# Side-chain replacements in a minibinder against a putative pre-16S rRNA nuclease

Target, a putative pre-16S rRNA nuclease from Betaproteobacteria: MTQFNTYDLKEIIEKKGSVLAFDLGIKKIGVAVGNNVLKTSRNLITFYSKNKNQRIEKIKQLVNEWQPVYLVLGLPLNQDLSANDTTKFCINTAKDIEKNINLPIFFVNENYSSTSAEEFIKDLGNKKQKNNNALVDQVAANIILQSHFNEVEKQMRSLDA

Starting minibinder, 87 residues: DDDDDEELEEKEKEHNEHISTLKEVKKNLKSKRLKRVVKRLIKILKKRFKKALKGGDLEDIDIYIIILKVLVRQIIASVLEKELEEQ

In silico complex, binder last:
């Protein structure tokens, strides 16, 4: 059985080097590269794929070229944090990547990073939230990667305190 | 099937471990307001896990667990940061 691995941030803090991030769409995939020592990120390319095999082969090519120490993927969710078809696509694509590329994979969700935890939980419990089932827009790959670096920095500060 | 039963048991154990982590965070919070936020999150997550179990689809349960991992990590960090800001 293939085991899907999502690593704890502590386990990857000591891995220094390049990181690739992906904004996974069914047809269009945004790619960013960054340096986890400098905590910098930039968009690299956007590519299109017709099927799973083309998508995985392009990702393998990028991994071979950039030699990242781990990968970061956006995890889109509905506003109520339930899964949708895009969520399932992203998770299944991550499983395909894991089968073909032996690197740690980290998911980042951007839906509510700027909202207070209190407002977030209130929104989850609200029955009227159904009117806000609009799809949450996917975030550009460099923003996904920068959000990951910001999360790592916050965790490091918590450990020092 | 024995493999399915063993996988389901592992998913239930993982769910329970994440819920236990949230309960520990709640216990250590000073803010009554933030305790109520975490308590409500625990209630929502337990309800979603029960619904996933009732559906009986191992893929749906696996998807729930992946989402749980991401959310627990990010929400705990947000709640602890908010408590520090309020002090």

The binder met the target through its second and third helices. Helix 2 lay against target Ala117, Glu118, Ile121 and Leu124 and reached the loop at Asp80. Helix 3 crossed a hydrophobic target surface including Leu75, Leu77, Ile91 and Phe107, flanked by salt bridges to Lys95, Glu151 and Lys154.

All structures and binding effects were computed, and none was tested experimentally. Each variant was compared with the reference, the best design up to that point.

## 1. Ala77Thr

Ala77Thr was predicted to leave binding about the same and was not kept. In helix 3, alanine had only grazed target Gln155, whereas the larger threonine rested against both Lys154 and Gln155. The added contact brought no evident advantage in this background.

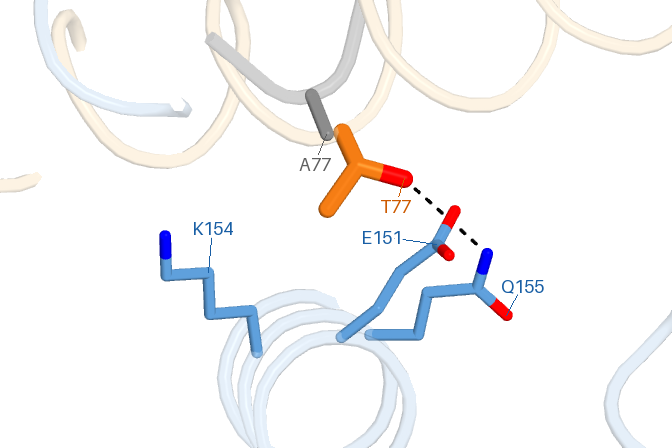
Ala77Thr, with the old side chain in gray, the new one in orange, and target Glu151, Lys154 and Gln155 in blue. Each close-up shows one of several predicted models, with close polar atoms joined by dashes; a bond that most other predictions lack is treated as absent in the text.

## 2. Asp62Glu

The predicted effect of Asp62Glu was neutral, and aspartate stayed. Either acid at this helix 3 position formed a salt bridge with target Lys95, suggesting that the flexible lysine could accommodate an extra methylene group in its partner.

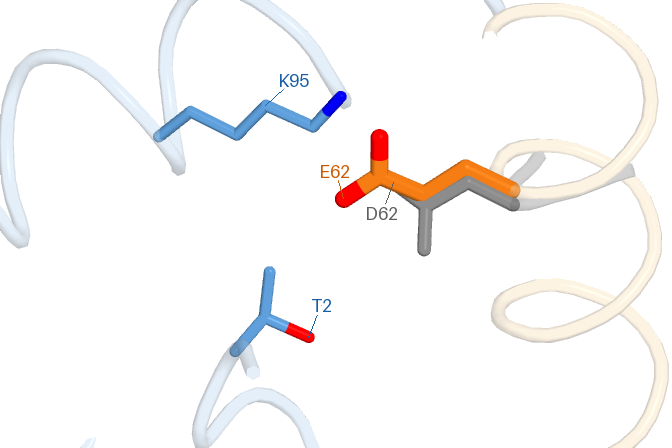
Asp62Glu beside target Thr2 and Lys95.

## 3. Leu41Tyr

Leu41Tyr was predicted to bind more tightly and became the reference. Leucine in helix 2 had contacted target Ile121. Tyrosine kept that contact, reached target Leu81 and Ala117, and hydrogen-bonded to Tyr112 and the Ala117 backbone. A large ring tipped with a hydroxyl probably suited this partly polar surface. Elsewhere, binder Ile67, Val70 and Arg73 gained contacts, while Ile44 lost touch with target Leu124.

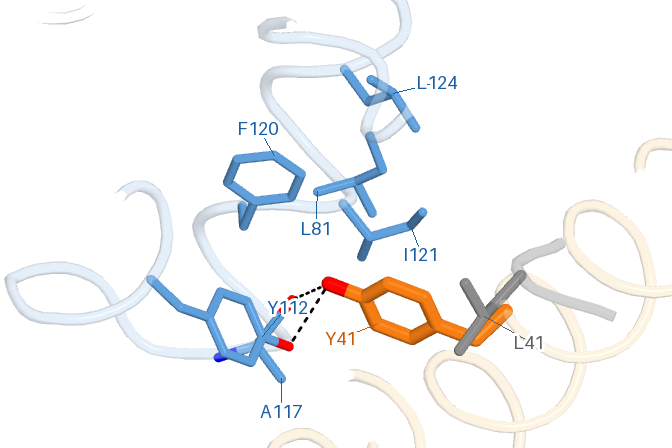
Leu41Tyr among target Leu81, Tyr112, Ala117 and Ile121.

## 4. Val37Ile

Val37Ile had a negative predicted effect and was dropped. Valine in helix 2 had sat against target Glu118 and Ile121, but isoleucine made no lasting contact. Target Tyr112 also exchanged its hydrogen bond with binder Tyr41 for one with Ser78. The extra carbon may have altered how the helix was seated.

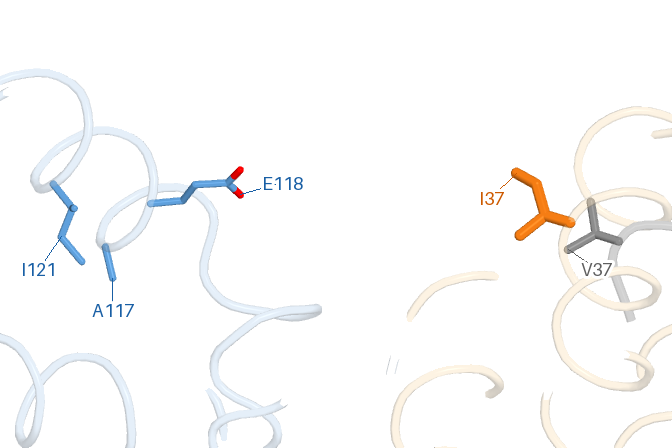
Val37Ile with target Ala117, Glu118 and Ile121.

## 5. Leu71Phe

Leu71Phe was predicted to bind much more weakly and was discarded. Leucine in helix 3 had nestled among target Leu77, Leu81 and Asn109, of which phenylalanine retained only Leu81. Binder Val37, Tyr41 and Ile67 lost interactions too, suggesting that the rigid, bulkier ring fitted poorly and disturbed both helices.

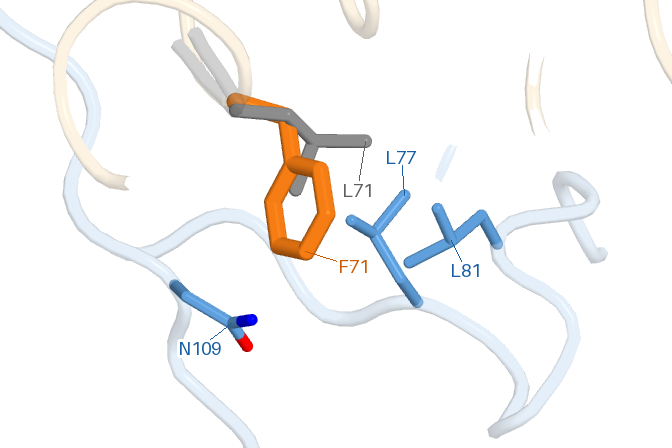
Leu71Phe with target Leu77, Leu81 and Asn109.

## 6. Leu71Glu

For Leu71Glu the predicted effect was negative, so leucine remained. Glutamate touched target Leu81 and Phe120 and hydrogen-bonded to Asn109, but lost Leu77, and binder Tyr41 lost its hydrogen bonds to the target. The new polar interaction probably could not offset these losses and the cost of placing a charge among hydrophobic side chains.

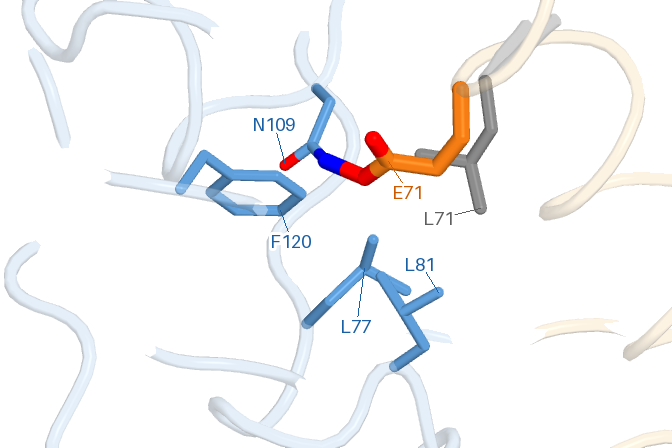
Leu71Glu with target Leu77, Leu81, Asn109 and Phe120.

## 7. Arg73Leu

Arg73Leu had a strongly negative predicted effect and was not retained. From helix 3, arginine had formed a salt bridge with target Glu151 and a hydrogen bond to the Phe107 backbone. Leucine's side chain could supply neither and lay against target Tyr7 and Gln155 instead. Binder Arg33 and Val37 also parted from target Glu118, so Arg73 may have helped position the whole binder.

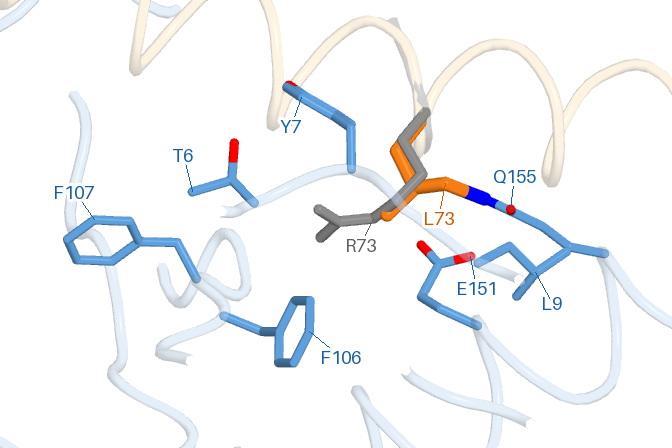
Arg73Leu near target Tyr7, Phe106, Phe107, Glu151 and Gln155.

## 8. Leu34Ser + Arg48Gln

Leu34Ser + Arg48Gln left predicted binding essentially unchanged, and the reference stood. In helix 2, serine gave up leucine's marginal contact with target Glu118, while glutamine preserved arginine's interactions with the target's Asp80 backbone and Ser82. Binder Ile44 gained a contact with target Leu81, but Val37 and Tyr41 lost theirs with Ile121. The individual effects could not be separated here.

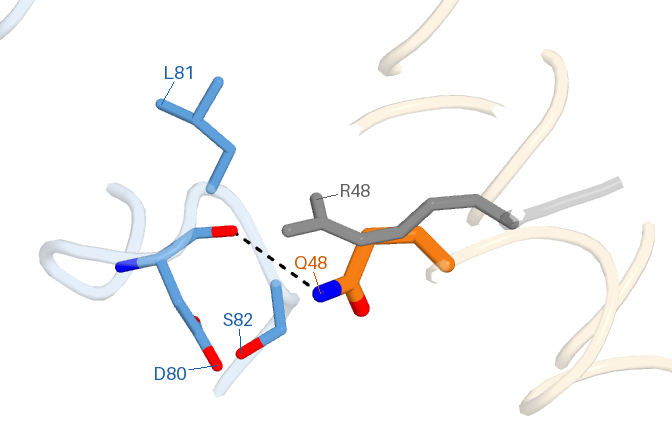
The Arg48Gln replacement with target Asp80, Leu81 and Ser82.

## 9. Ile67His

Ile67His was predicted to bind far more weakly and was rejected. Isoleucine in helix 3 had contacted target Leu77, Ala83 and Thr87. The variant could not be placed reliably on the target, leaving its contacts unknown. A mismatch between the polar ring and this largely nonpolar patch was a plausible but uncertain explanation.

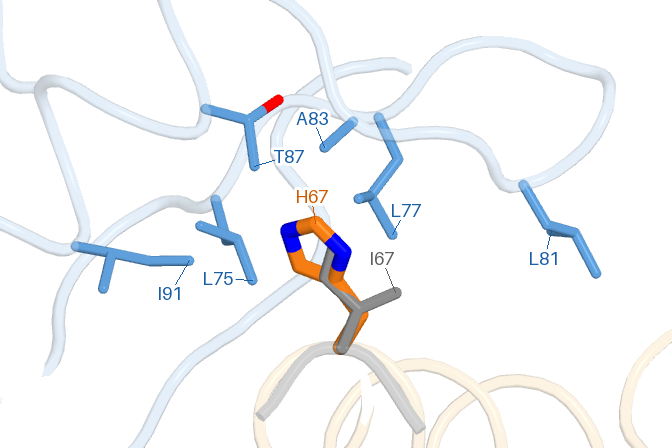
Ile67His with target Leu75, Leu77, Ala83, Thr87 and Ile91.

## 10. Glu81Tyr

The predicted effect of Glu81Tyr was positive, and this variant became the reference. Near the end of helix 3, glutamate had formed salt bridges with target Lys154 and Arg157. Tyrosine instead lay against both, and its backbone hydrogen-bonded to target Ser158. Packing a ring along these long side chains may have been worth more than charge pairing, which water weakens at a protein surface.

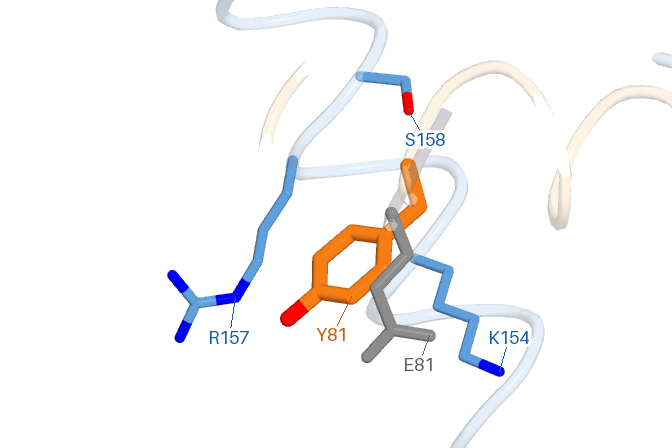
Glu81Tyr beside target Lys154, Arg157 and Ser158.

## 11. Arg48Gln

Arg48Gln alone made no appreciable difference to predicted binding and was not adopted. Glutamine lost arginine's salt bridge with target Asp80 but kept the hydrogen bond to its backbone and the contact with Ser82. The charge therefore appeared dispensable at this loop.

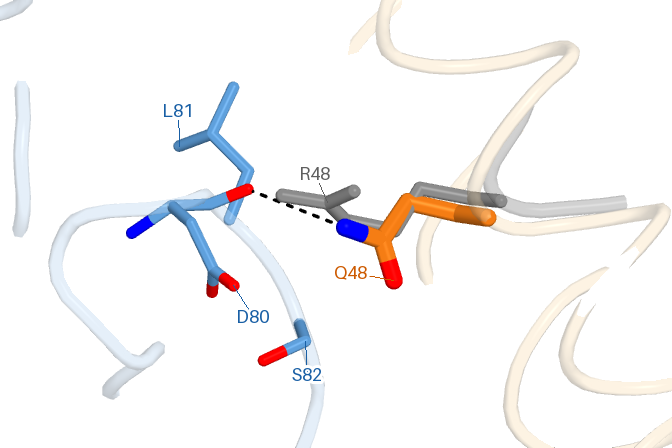
Arg48Gln beside target Asp80, Leu81 and Ser82.

## 12. Tyr81Lys

Tyr81Lys was predicted to bind much more weakly, so tyrosine stayed. Lysine kept none of the contacts with target Lys154, Arg157 and Ser158, and distant binder Arg33 and Val37 disengaged from target Glu118. Repulsion from the basic patch would explain why lysine failed to settle where both glutamate and tyrosine had.

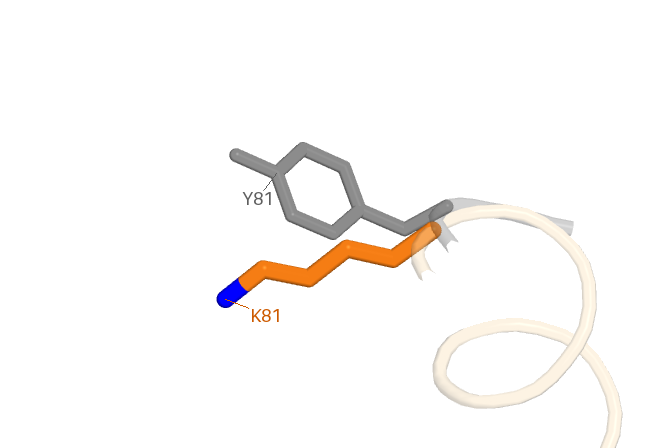
Tyr81Lys, with the old binder laid onto the new pose and no target residue near enough to draw.

## 13. Arg48Gln + Ala77Thr

Arg48Gln + Ala77Thr was predicted to bind more tightly, and both replacements were carried forward. Glutamine again held the target's Asp80 backbone and Ser82. Where alanine had only brushed target Glu151, threonine contacted Glu151, Lys154 and Gln155 and hydrogen-bonded to Gln155.

Because Arg48Gln alone had been neutral against the same reference, the gain appeared to require threonine. Yet Ala77Thr had been neutral in variant 1, where that hydrogen bond was absent, so its benefit probably depended on the other replacements present.

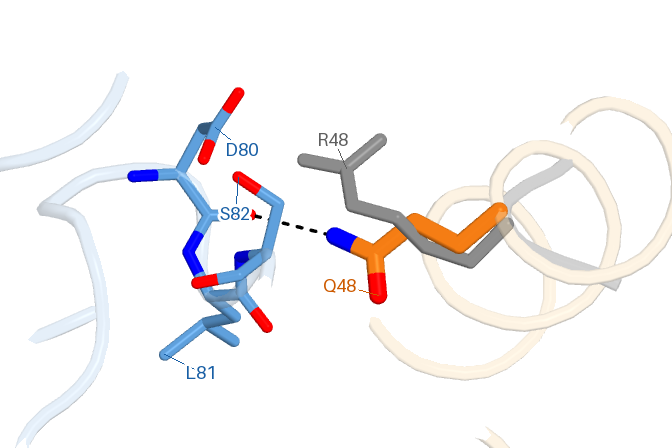
The Arg48Gln replacement of the pair, with target Asp80, Leu81 and Ser82.

## 14. Gln48Lys

With Gln48Lys, predicted binding stayed level, and glutamine was retained. Lysine kept the hydrogen bond to the target Asp80 backbone, restored the salt bridge, and leaned on Leu81 in place of Ser82. Binder Gln74 and Ser78 lost some packing. Once more, a positive charge here offered no net benefit.

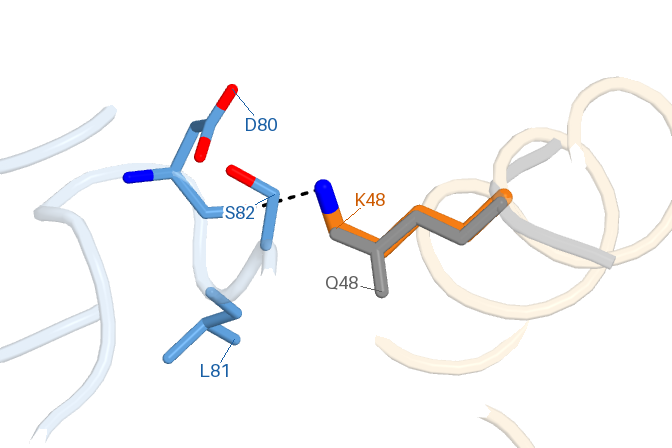
Gln48Lys beside target Asp80, Leu81 and Ser82.

## 15. Ile67Val

Ile67Val had a neutral predicted effect and was not kept. The shorter valine held target Leu77 but no longer reached Ala83 or Thr87, while binder His18 gained contact with target Tyr7. Together with the histidine result, this suggested that aliphatic character mattered more here than isoleucine's full length.

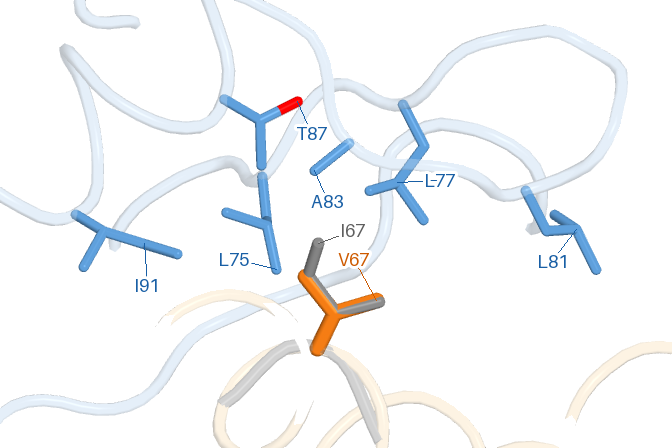
Ile67Val with target Leu75, Leu77, Ala83, Thr87 and Ile91.

## 16. Gly55Glu + Ser78Asp

Gly55Glu + Ser78Asp was predicted to bind about as tightly as the reference, which stood. Position 55 in helix 2 made no persistent target contact with either residue. In helix 3, aspartate preserved serine's packing and hydrogen bond with target Ala117 and added a salt bridge to Lys154, while binder Leu84 lost target Arg157. Whether these changes cancelled or were each negligible remained unresolved.

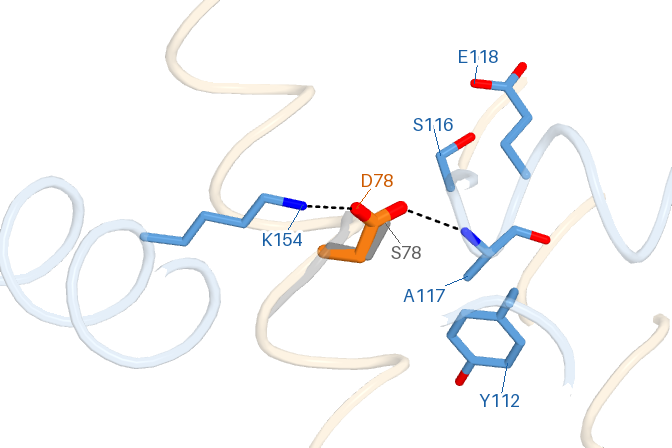
Ser78Asp among target Tyr112, Ser116, Ala117, Glu118 and Lys154.

## Final design and target preferences

The best design was variant 13, carrying Leu41Tyr + Arg48Gln + Ala77Thr + Glu81Tyr. It was predicted to bind far more tightly than the starting design, and its interface was modelled with confidence.

Final sequence: DDDDDEELEEKEKEHNEHISTLKEVKKNLKSKRLKRVVKRYIKILKKQFKKALKGGDLEDIDIYIIILKVLVRQIITSVLYKELEEQ

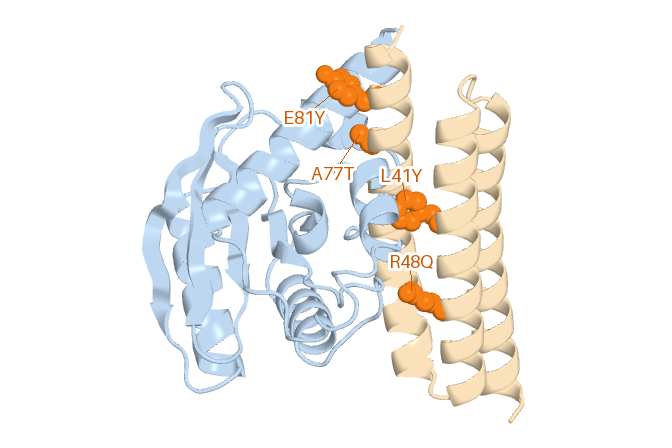
The final complex, with the target in pale blue, the binder in pale orange and the side chains that differ from the start as orange spheres.

The predictions favored an aliphatic center on binder helix 3, where Ile63, Ile66, Ile67, Val70 and Leu71 covered the target's hydrophobic surface. Of these, only positions 67 and 71 were varied: the first accepted isoleucine or valine, and the second preferred leucine. Beside them, Arg73 supplied a polar anchor to target Glu151 and the Phe107 backbone, while compact Val37 suited helix 2.

Around this center, the predictions favored tyrosine at binder position 41, between target Leu81, Ala117 and Ile121, and at position 81, against target Lys154 and Arg157. Binder Thr77, hydrogen-bonded to target Gln155, was favored in combination with Gln48. Arginine, glutamine and lysine at position 48 could each donate a hydrogen bond to the target's Asp80 backbone.

Extra salt bridges alone brought no predicted gain in binding. The binder changes to avoid were added bulk at position 37, histidine at 67, an aromatic ring or acid at 71, loss of the polar anchor at 73, and a positive charge at 81.